# Tuning a minibinder against TsaE

The target is the bacterial tRNA threonylcarbamoyladenosine biosynthesis protein TsaE: MAFAHFENQIPTTEWFCESVAETREAGRQLAGLLRGGEVLSLEGPLGAGKTTFVQGLAEGLGCRADEVSSPTFTLVHEYPDGRLPLVHLDLYRLDSPDELAALGFDDLLAGTTIAALEWGDKFPEALPPGVWRFVFSMDGEARKIRRMP

The starting design is a 65-residue minibinder: MSREELRREVEEVVEYLARRAGRGRSRFIVLVSSSPEDAEFVVELFERLLERAGLKNVRVVYVPR

Here is the predicted structure of the unmutated complex.
Amino acid sequence: MAFAHFENQIPTTEWFCESVAETREAGRQLAGLLRGGEVLSLEGPLGAGKTTFVQGLAEGLGCRADEVSSPTFTLVHEYPDGRLPLVHLDLYRLDSPDELAALGFDDLLAGTTIAALEWGDKFPEALPPGVWRFVFSMDGEARKIRRMP
Amino acid sequence: MSREELRREVEEVVEYLARRAGRGRSRFIVLVSSSPEDAEFVVELFERLLERAGLKNVRVVYVPR
């Protein structure tokens, strides 16, 4: 029954997710809308599903999703093999936009690369124009993902 | 964080990346942003352990505080 709900009306601006699987599916659906070069700002509190959404995005682009994290170090994960290249970066631990420059952020965005930035609102002035902003929120066990105008 | 804690964190990251080696062409950048004393220790340890593991898909970037 739940499958029929999504087959004819794929959301483009808002997802209501009642499980990890649905959050992952929202990311897969977003992948189908990307043309290349988009920068995605994923905004919202810890536990709101940002990382799960990126895993779905990577899968929707044809990559294997990896779960790499560190409580101490910032890790950038590059997925070059999909329909579009993807870079996943969590800005939570960065102290300044200079750290983005040190990572070679502009070079990571070259060509058709999709950048998925968790906590992307942390340094908005460091991002190029035309960023796609997604606000994640929690409603009990459910998650809502909204693309901002 | 103590040097012992930093060492354990570096070893855990390298061990995880090593278990994922050979699964596609994924690449990683590890950012080290800490005091110069701790950063030198951490960067050298990363480089040593990544080399021993044969990992060519990881770049370590240092940003001094």

The site centres on a target strand running from Thr74 to Glu78, which pairs with the binder's first strand through backbone hydrogen bonds. On one side lies a target loop carrying Asp66, Val68 and Phe73. On the other is a helical patch formed by the target's Glu99, Ala102, Leu103 and Leu108.

All structures and binding effects here are computed rather than measured, and they may be mistaken.

## The first helix and the two strands

Problem: In round 1, what does Y16W do on the binder's first helix?

Solution: The design is predicted to bind more tightly. Binder Tyr16 rests against target Val68, while Trp16 keeps that contact, reaches target Glu67 and hydrogen bonds to its backbone. Nearby, binder Arg20 gains a salt bridge to target Asp66, though binder Leu17 leaves Val68. The larger ring probably covers this loop better. Y16W is carried forward.

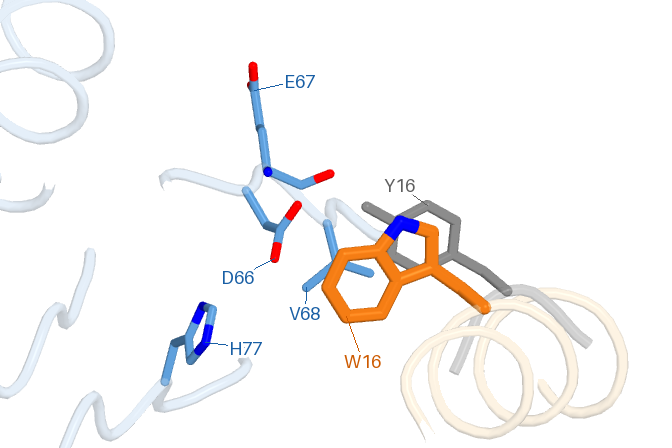
Y16W beside target Asp66, Glu67 and Val68, with the old side chain in gray, the new one in orange and target residues in blue. Here and below, any dashes link polar atoms that lie close in one sampled model; the description keeps to bonds found in a majority of the models.

Problem: How does I29A, on the binder's first strand, compare with the best design so far?

Solution: Predicted binding is weaker. Binder Ile29 touches target Val76, Leu103 and Leu108. Alanine keeps the backbone hydrogen bond and contact with Val76, but seems too short to reach the two leucines.

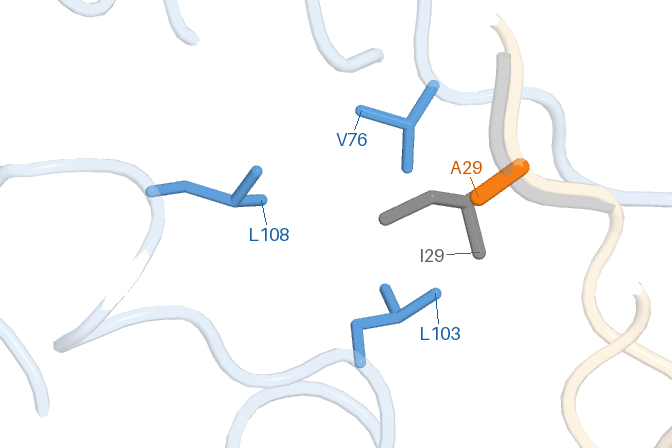
I29A with target Val76, Leu103 and Leu108.

Problem: What happens when V61F puts a ring on the binder's second strand?

Solution: The modelled interaction gets much weaker. Binder Val61 sits against target Ala102, whereas phenylalanine meets target Leu103 instead. Both side chains are hydrophobic, so the trouble is probably size or shape.

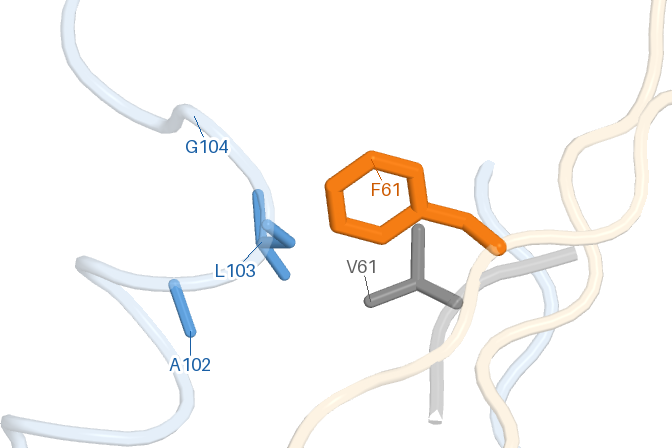
V61F near target Ala102, Leu103 and Gly104.

Problem: Does K56R, in a binder loop, make a difference?

Solution: Predicted binding is about the same. Both side chains are positively charged and neither makes lasting contact with the target. The binder keeps Lys56.

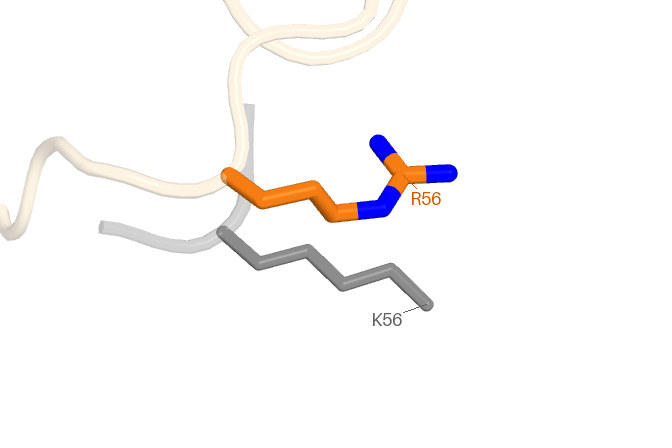
K56R, with no target residue close enough to draw.

Problem: What follows from S26N, near the start of the binder's first strand?

Solution: The modelled interaction is essentially unchanged. Binder Ser26 hydrogen bonds to target His77. Asparagine bonds to target Asp66 instead and lies against target His77 and Tyr79. The trade appears even, and it is not kept.

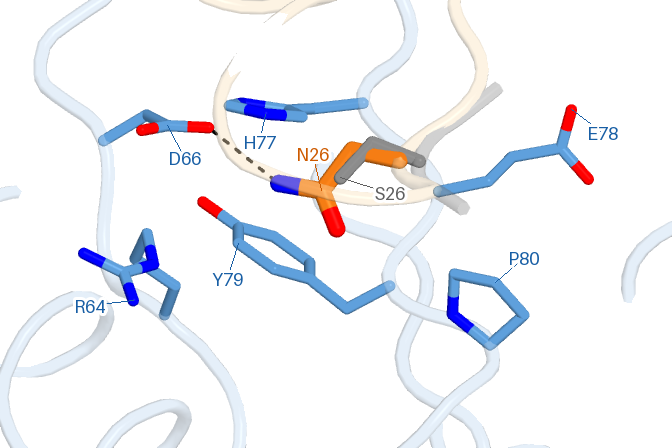
S26N among target Asp66, His77 and Tyr79.

Problem: And what about S26R at the same position?

Solution: This design is predicted to bind far more weakly. Arginine forms a salt bridge with target Asp66 and touches target Tyr79, but gives up His77, and binder Met1 loses target Thr72. Serine and asparagine both stay in touch with target His77, which may matter more than the added charge pair.

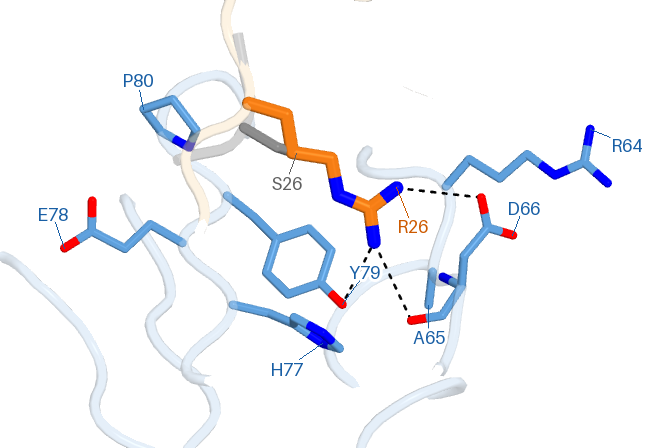
S26R with target Asp66, His77 and Tyr79.

Problem: Back on the second strand, how does V61W fare?

Solution: By the model, it is much less likely to bind. Like phenylalanine, tryptophan trades target Ala102 for Leu103, and this time binder Ile29 also loses target Leu103 and Leu108. Together, the two substitutions suggest that a bulky ring fits poorly beside this patch.

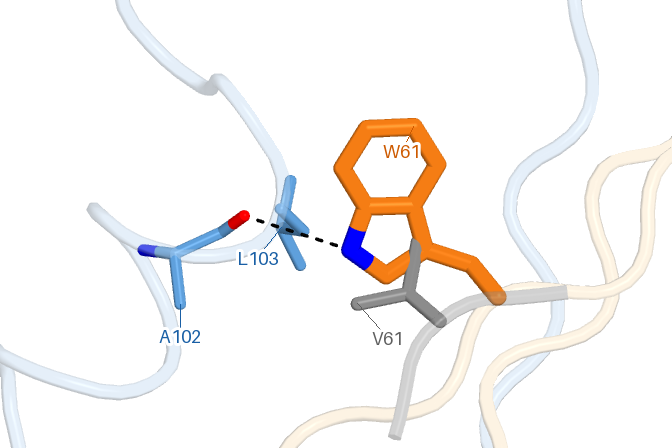
V61W beside target Ala102 and Leu103.

Problem: Round 8 tries I29L, which keeps the side chain's size but moves its branch. What is the effect?

Solution: The modelled interaction gets weaker. Leucine holds on to target Val76 but, like alanine, loses target Leu103 and Leu108. New contacts elsewhere, including one between binder Val13 and target Phe73, do not compensate. Shape seems to count as well as volume.

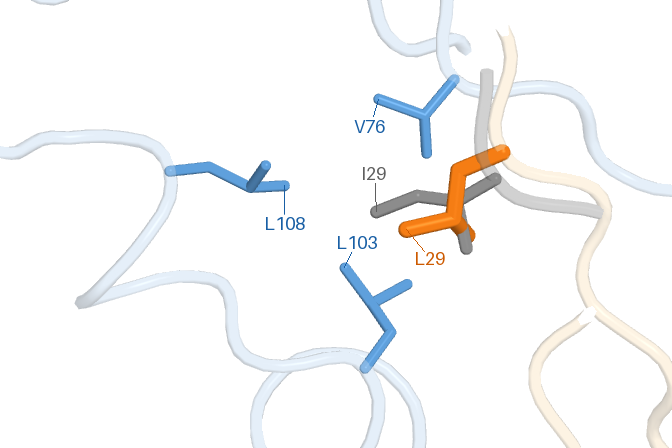
I29L with target Val76, Leu103 and Leu108.

Problem: What does the longer side chain of V13M do on the first helix?

Solution: Predicted binding hardly moves. Binder Val13 only grazes target Ser70, Phe73 and Leu75, while methionine settles against Ser70 and Leu75. Neighbouring contacts come and go, with binder Trp16 no longer resting on target Glu67, so gains and losses may cancel. Valine stays.

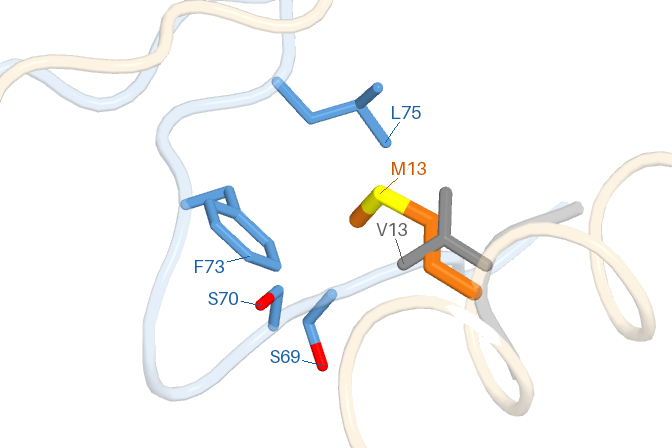
V13M near target Ser70, Phe73 and Leu75.

Problem: How does I29V, one carbon smaller than isoleucine, perform on the first strand?

Solution: It is predicted to bind more weakly. Valine shares isoleucine's branching next to the backbone, yet it too keeps only target Val76. All three substitutions here lose target Leu103 and Leu108, suggesting that reaching this pair is what isoleucine contributes in this pose.

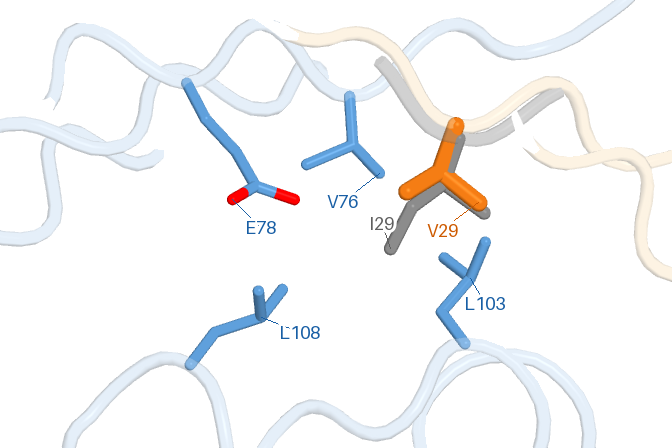
I29V with target Val76, Leu103 and Leu108.

## Along the paired strands

Problem: What comes of L31F, further along the binder's first strand?

Solution: Predicted binding is weaker. Binder Leu31 makes a backbone hydrogen bond with target Thr74 and touches target Thr74, Glu99 and Leu103. With phenylalanine the pose shifts, that bond is lost, and the ring lies against target Thr72 and Phe73. It may not fit the space that leucine occupies.

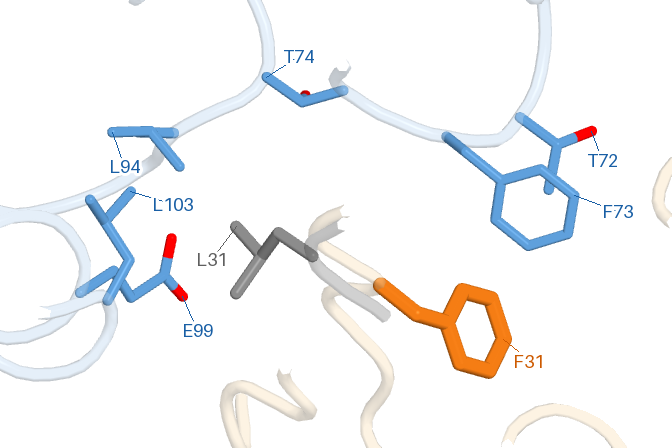
L31F among target Thr72, Phe73, Thr74, Glu99 and Leu103.

Problem: What if F28E swaps a ring on that strand for an acid?

Solution: The design is less likely to bind, by the model. Binder Phe28 leans on target His77, whereas glutamate only brushes target Val76 and His77. Binder Ser26 loses its bond to His77, and binder Arg20 its salt bridge to target Asp66. A new bridge from binder Arg65 to target Glu99 apparently cannot make up the difference.

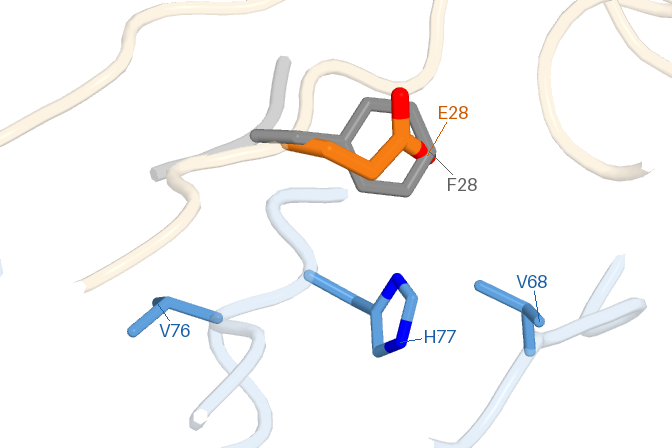
F28E beside target Val68, Val76 and His77.

## The edges of the interface

Problem: How does L6A, early in the first helix, affect the design?

Solution: The modelled interaction gets far weaker. Binder Leu6 has only a glancing contact with target Thr72, and alanine has no steady one. The contacts do not explain so large an effect, though leucine may help support the binder's own fold.

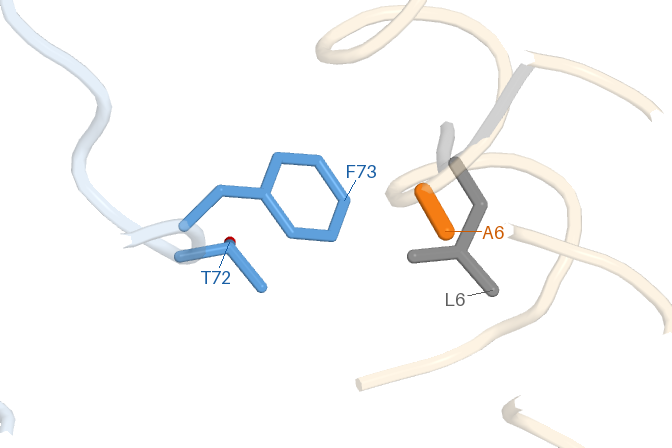
L6A near target Thr72 and Phe73.

Problem: V63N puts a polar group on the second strand. What is the result?

Solution: The design is predicted to bind more weakly. Binder Val63 touches target Glu99, and asparagine adds both a hydrogen bond to it and contact with target Ala102. These gains do not account for the outcome. Asparagine may suit a strand less well, or pay a price for shedding water.

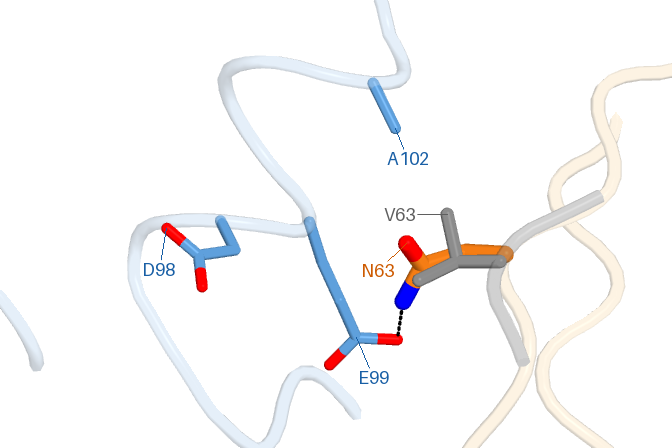
V63N with target Asp98, Glu99 and Ala102.

Problem: What does R65F do at the binder's C-terminus?

Solution: Predicted binding is weaker. Binder Arg65 just reaches target Asp95, while phenylalanine finds no stable partner. A positive charge plausibly suits this acidic neighbourhood even without close contact.

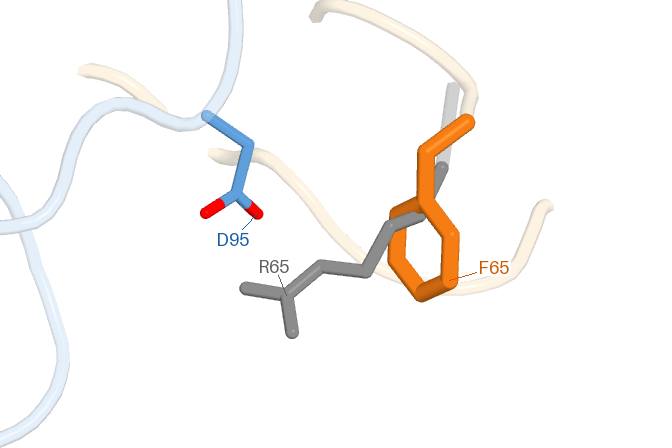
R65F near target Asp95.

## The first strand and the neighbouring loops

Problem: In round 16, how does S26I fare on the first strand?

Solution: The modelled interaction gets stronger. Binder Ser26's hydrogen bond to target His77 gives way to isoleucine lying against target Leu75 and His77. The pose also shifts: binder Arg25 takes over the backbone pairing with target Glu78, and binder Arg27 now pairs with target Val76. Binder Phe28 leaves His77 for target Val76 and Leu108.

Isoleucine is hydrophobic and suits strands, so it may favor this register, though its own contacts cannot be separated from the wider rearrangement. The best design so far is now Y16W/S26I.

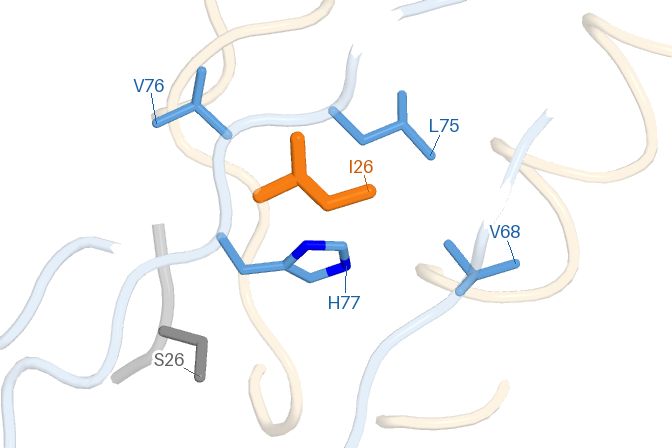
S26I, with the old binder laid onto the new pose, beside target Leu75, Val76 and His77.

Problem: In this pose, what does F28Y do on the same strand?

Solution: Predicted binding stays about level. Both rings touch target Val76 and Leu108, and the backbone bond to Val76 remains. Tyrosine also reaches target Leu103, but its hydroxyl seems merely tolerated. The binder keeps Phe28.

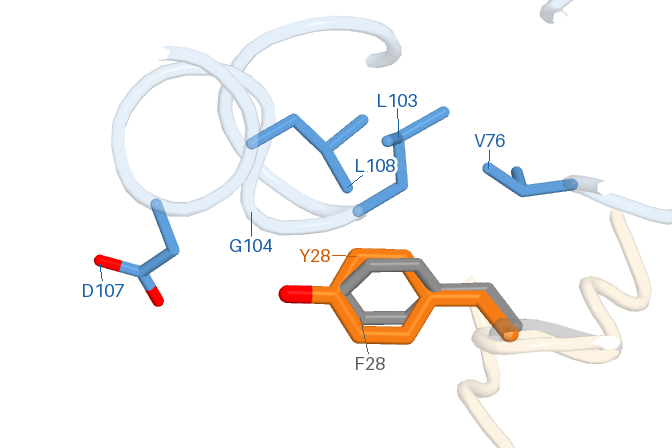
F28Y with target Val76, Leu103 and Leu108.

Problem: What happens when E9M removes a charge from the first helix?

Solution: By the model, the design is far less likely to bind. Binder Glu9 rests against target Pro71 and Phe73 and hydrogen bonds to target Thr72. Methionine is a poor hydrogen bond partner, which may be the reason. However, this variant cannot be placed reliably on the target, so its contacts are unknown.

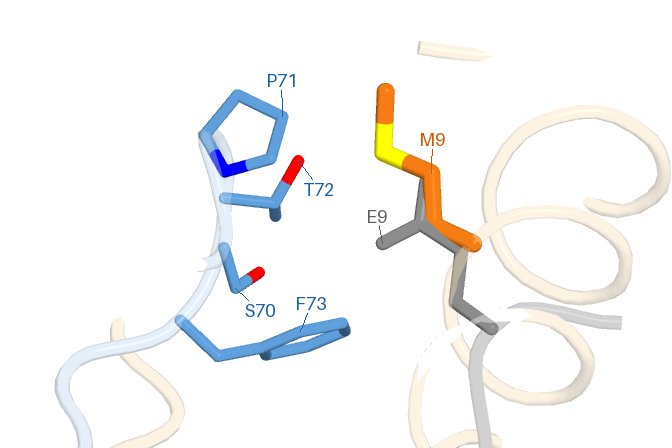
E9M near target Pro71, Thr72 and Phe73.

Problem: What is the effect of V32I, toward the far end of the first strand?

Solution: The design is predicted to bind more tightly. Binder Val32 only skims target Leu94 and Glu99, whereas isoleucine sits against target Arg93 and Leu94. The extra carbon probably closes a small gap. Elsewhere, binder Arg27 gains a hydrogen bond to the backbone of target Asp107, and binder Phe28 reaches target Gly104. V32I is kept.

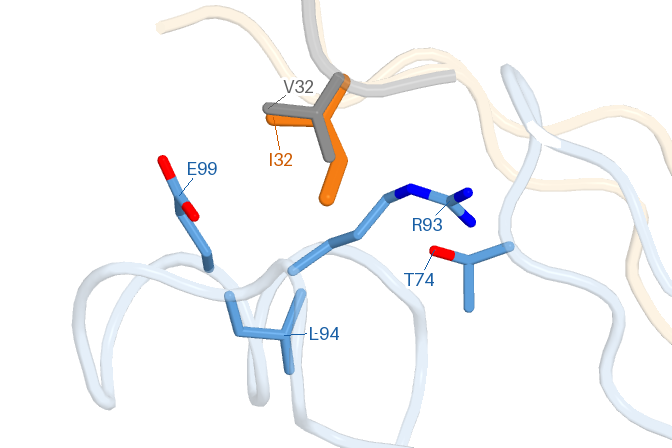
V32I with target Arg93, Leu94 and Glu99.

## The whole interface

The best design overall is Y16W/S26I/V32I: MSREELRREVEEVVEWLARRAGRGRIRFIVLISSSPEDAEFVVELFERLLERAGLKNVRVVYVPR

It is predicted to bind far more tightly than the starting design, and its interface is modelled with confidence.

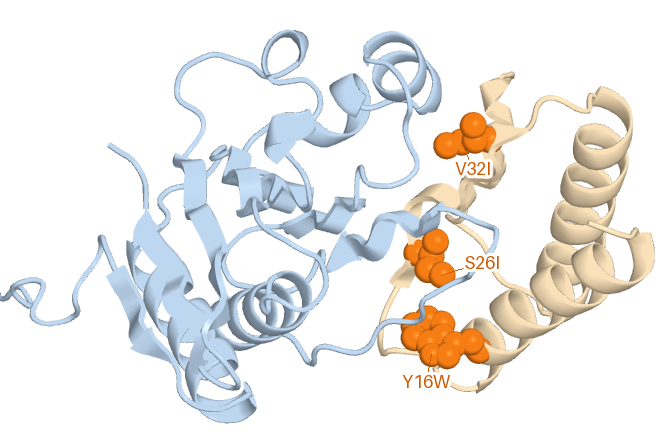
The final complex, with the target in pale blue, the binder in pale orange and the side chains that differ from the start as orange spheres.

What does TsaE want from a binder? The predictions favor a strand that pairs with target Thr74, Val76 and Glu78 and carries hydrophobic side chains on both faces. In the final pose, binder Ile26, Ile29 and Leu31 cover target Leu75 and Phe73. On the other face, binder Phe28 and Val30 meet the patch around target Leu103, with tyrosine about as good at position 28, and binder Ile32 extends the contact to target Arg93 and Leu94.

Along the target loop from Asp66 to Phe73, the predictions favor a broad tryptophan ring at binder position 16 and glutamate at position 9. At the rim, binder Arg20, Arg25 and Arg65 pair with acidic target residues.

The predictions argue against methionine at binder position 9. In the earlier pose, they also disfavor bulky rings at binder positions 31, 61 and 65, arginine at 26, glutamate at 28, asparagine at 63, alanine at 6, and alanine, valine or leucine at 29. Those substitutions remain untested in the final register, where several strand residues face different partners.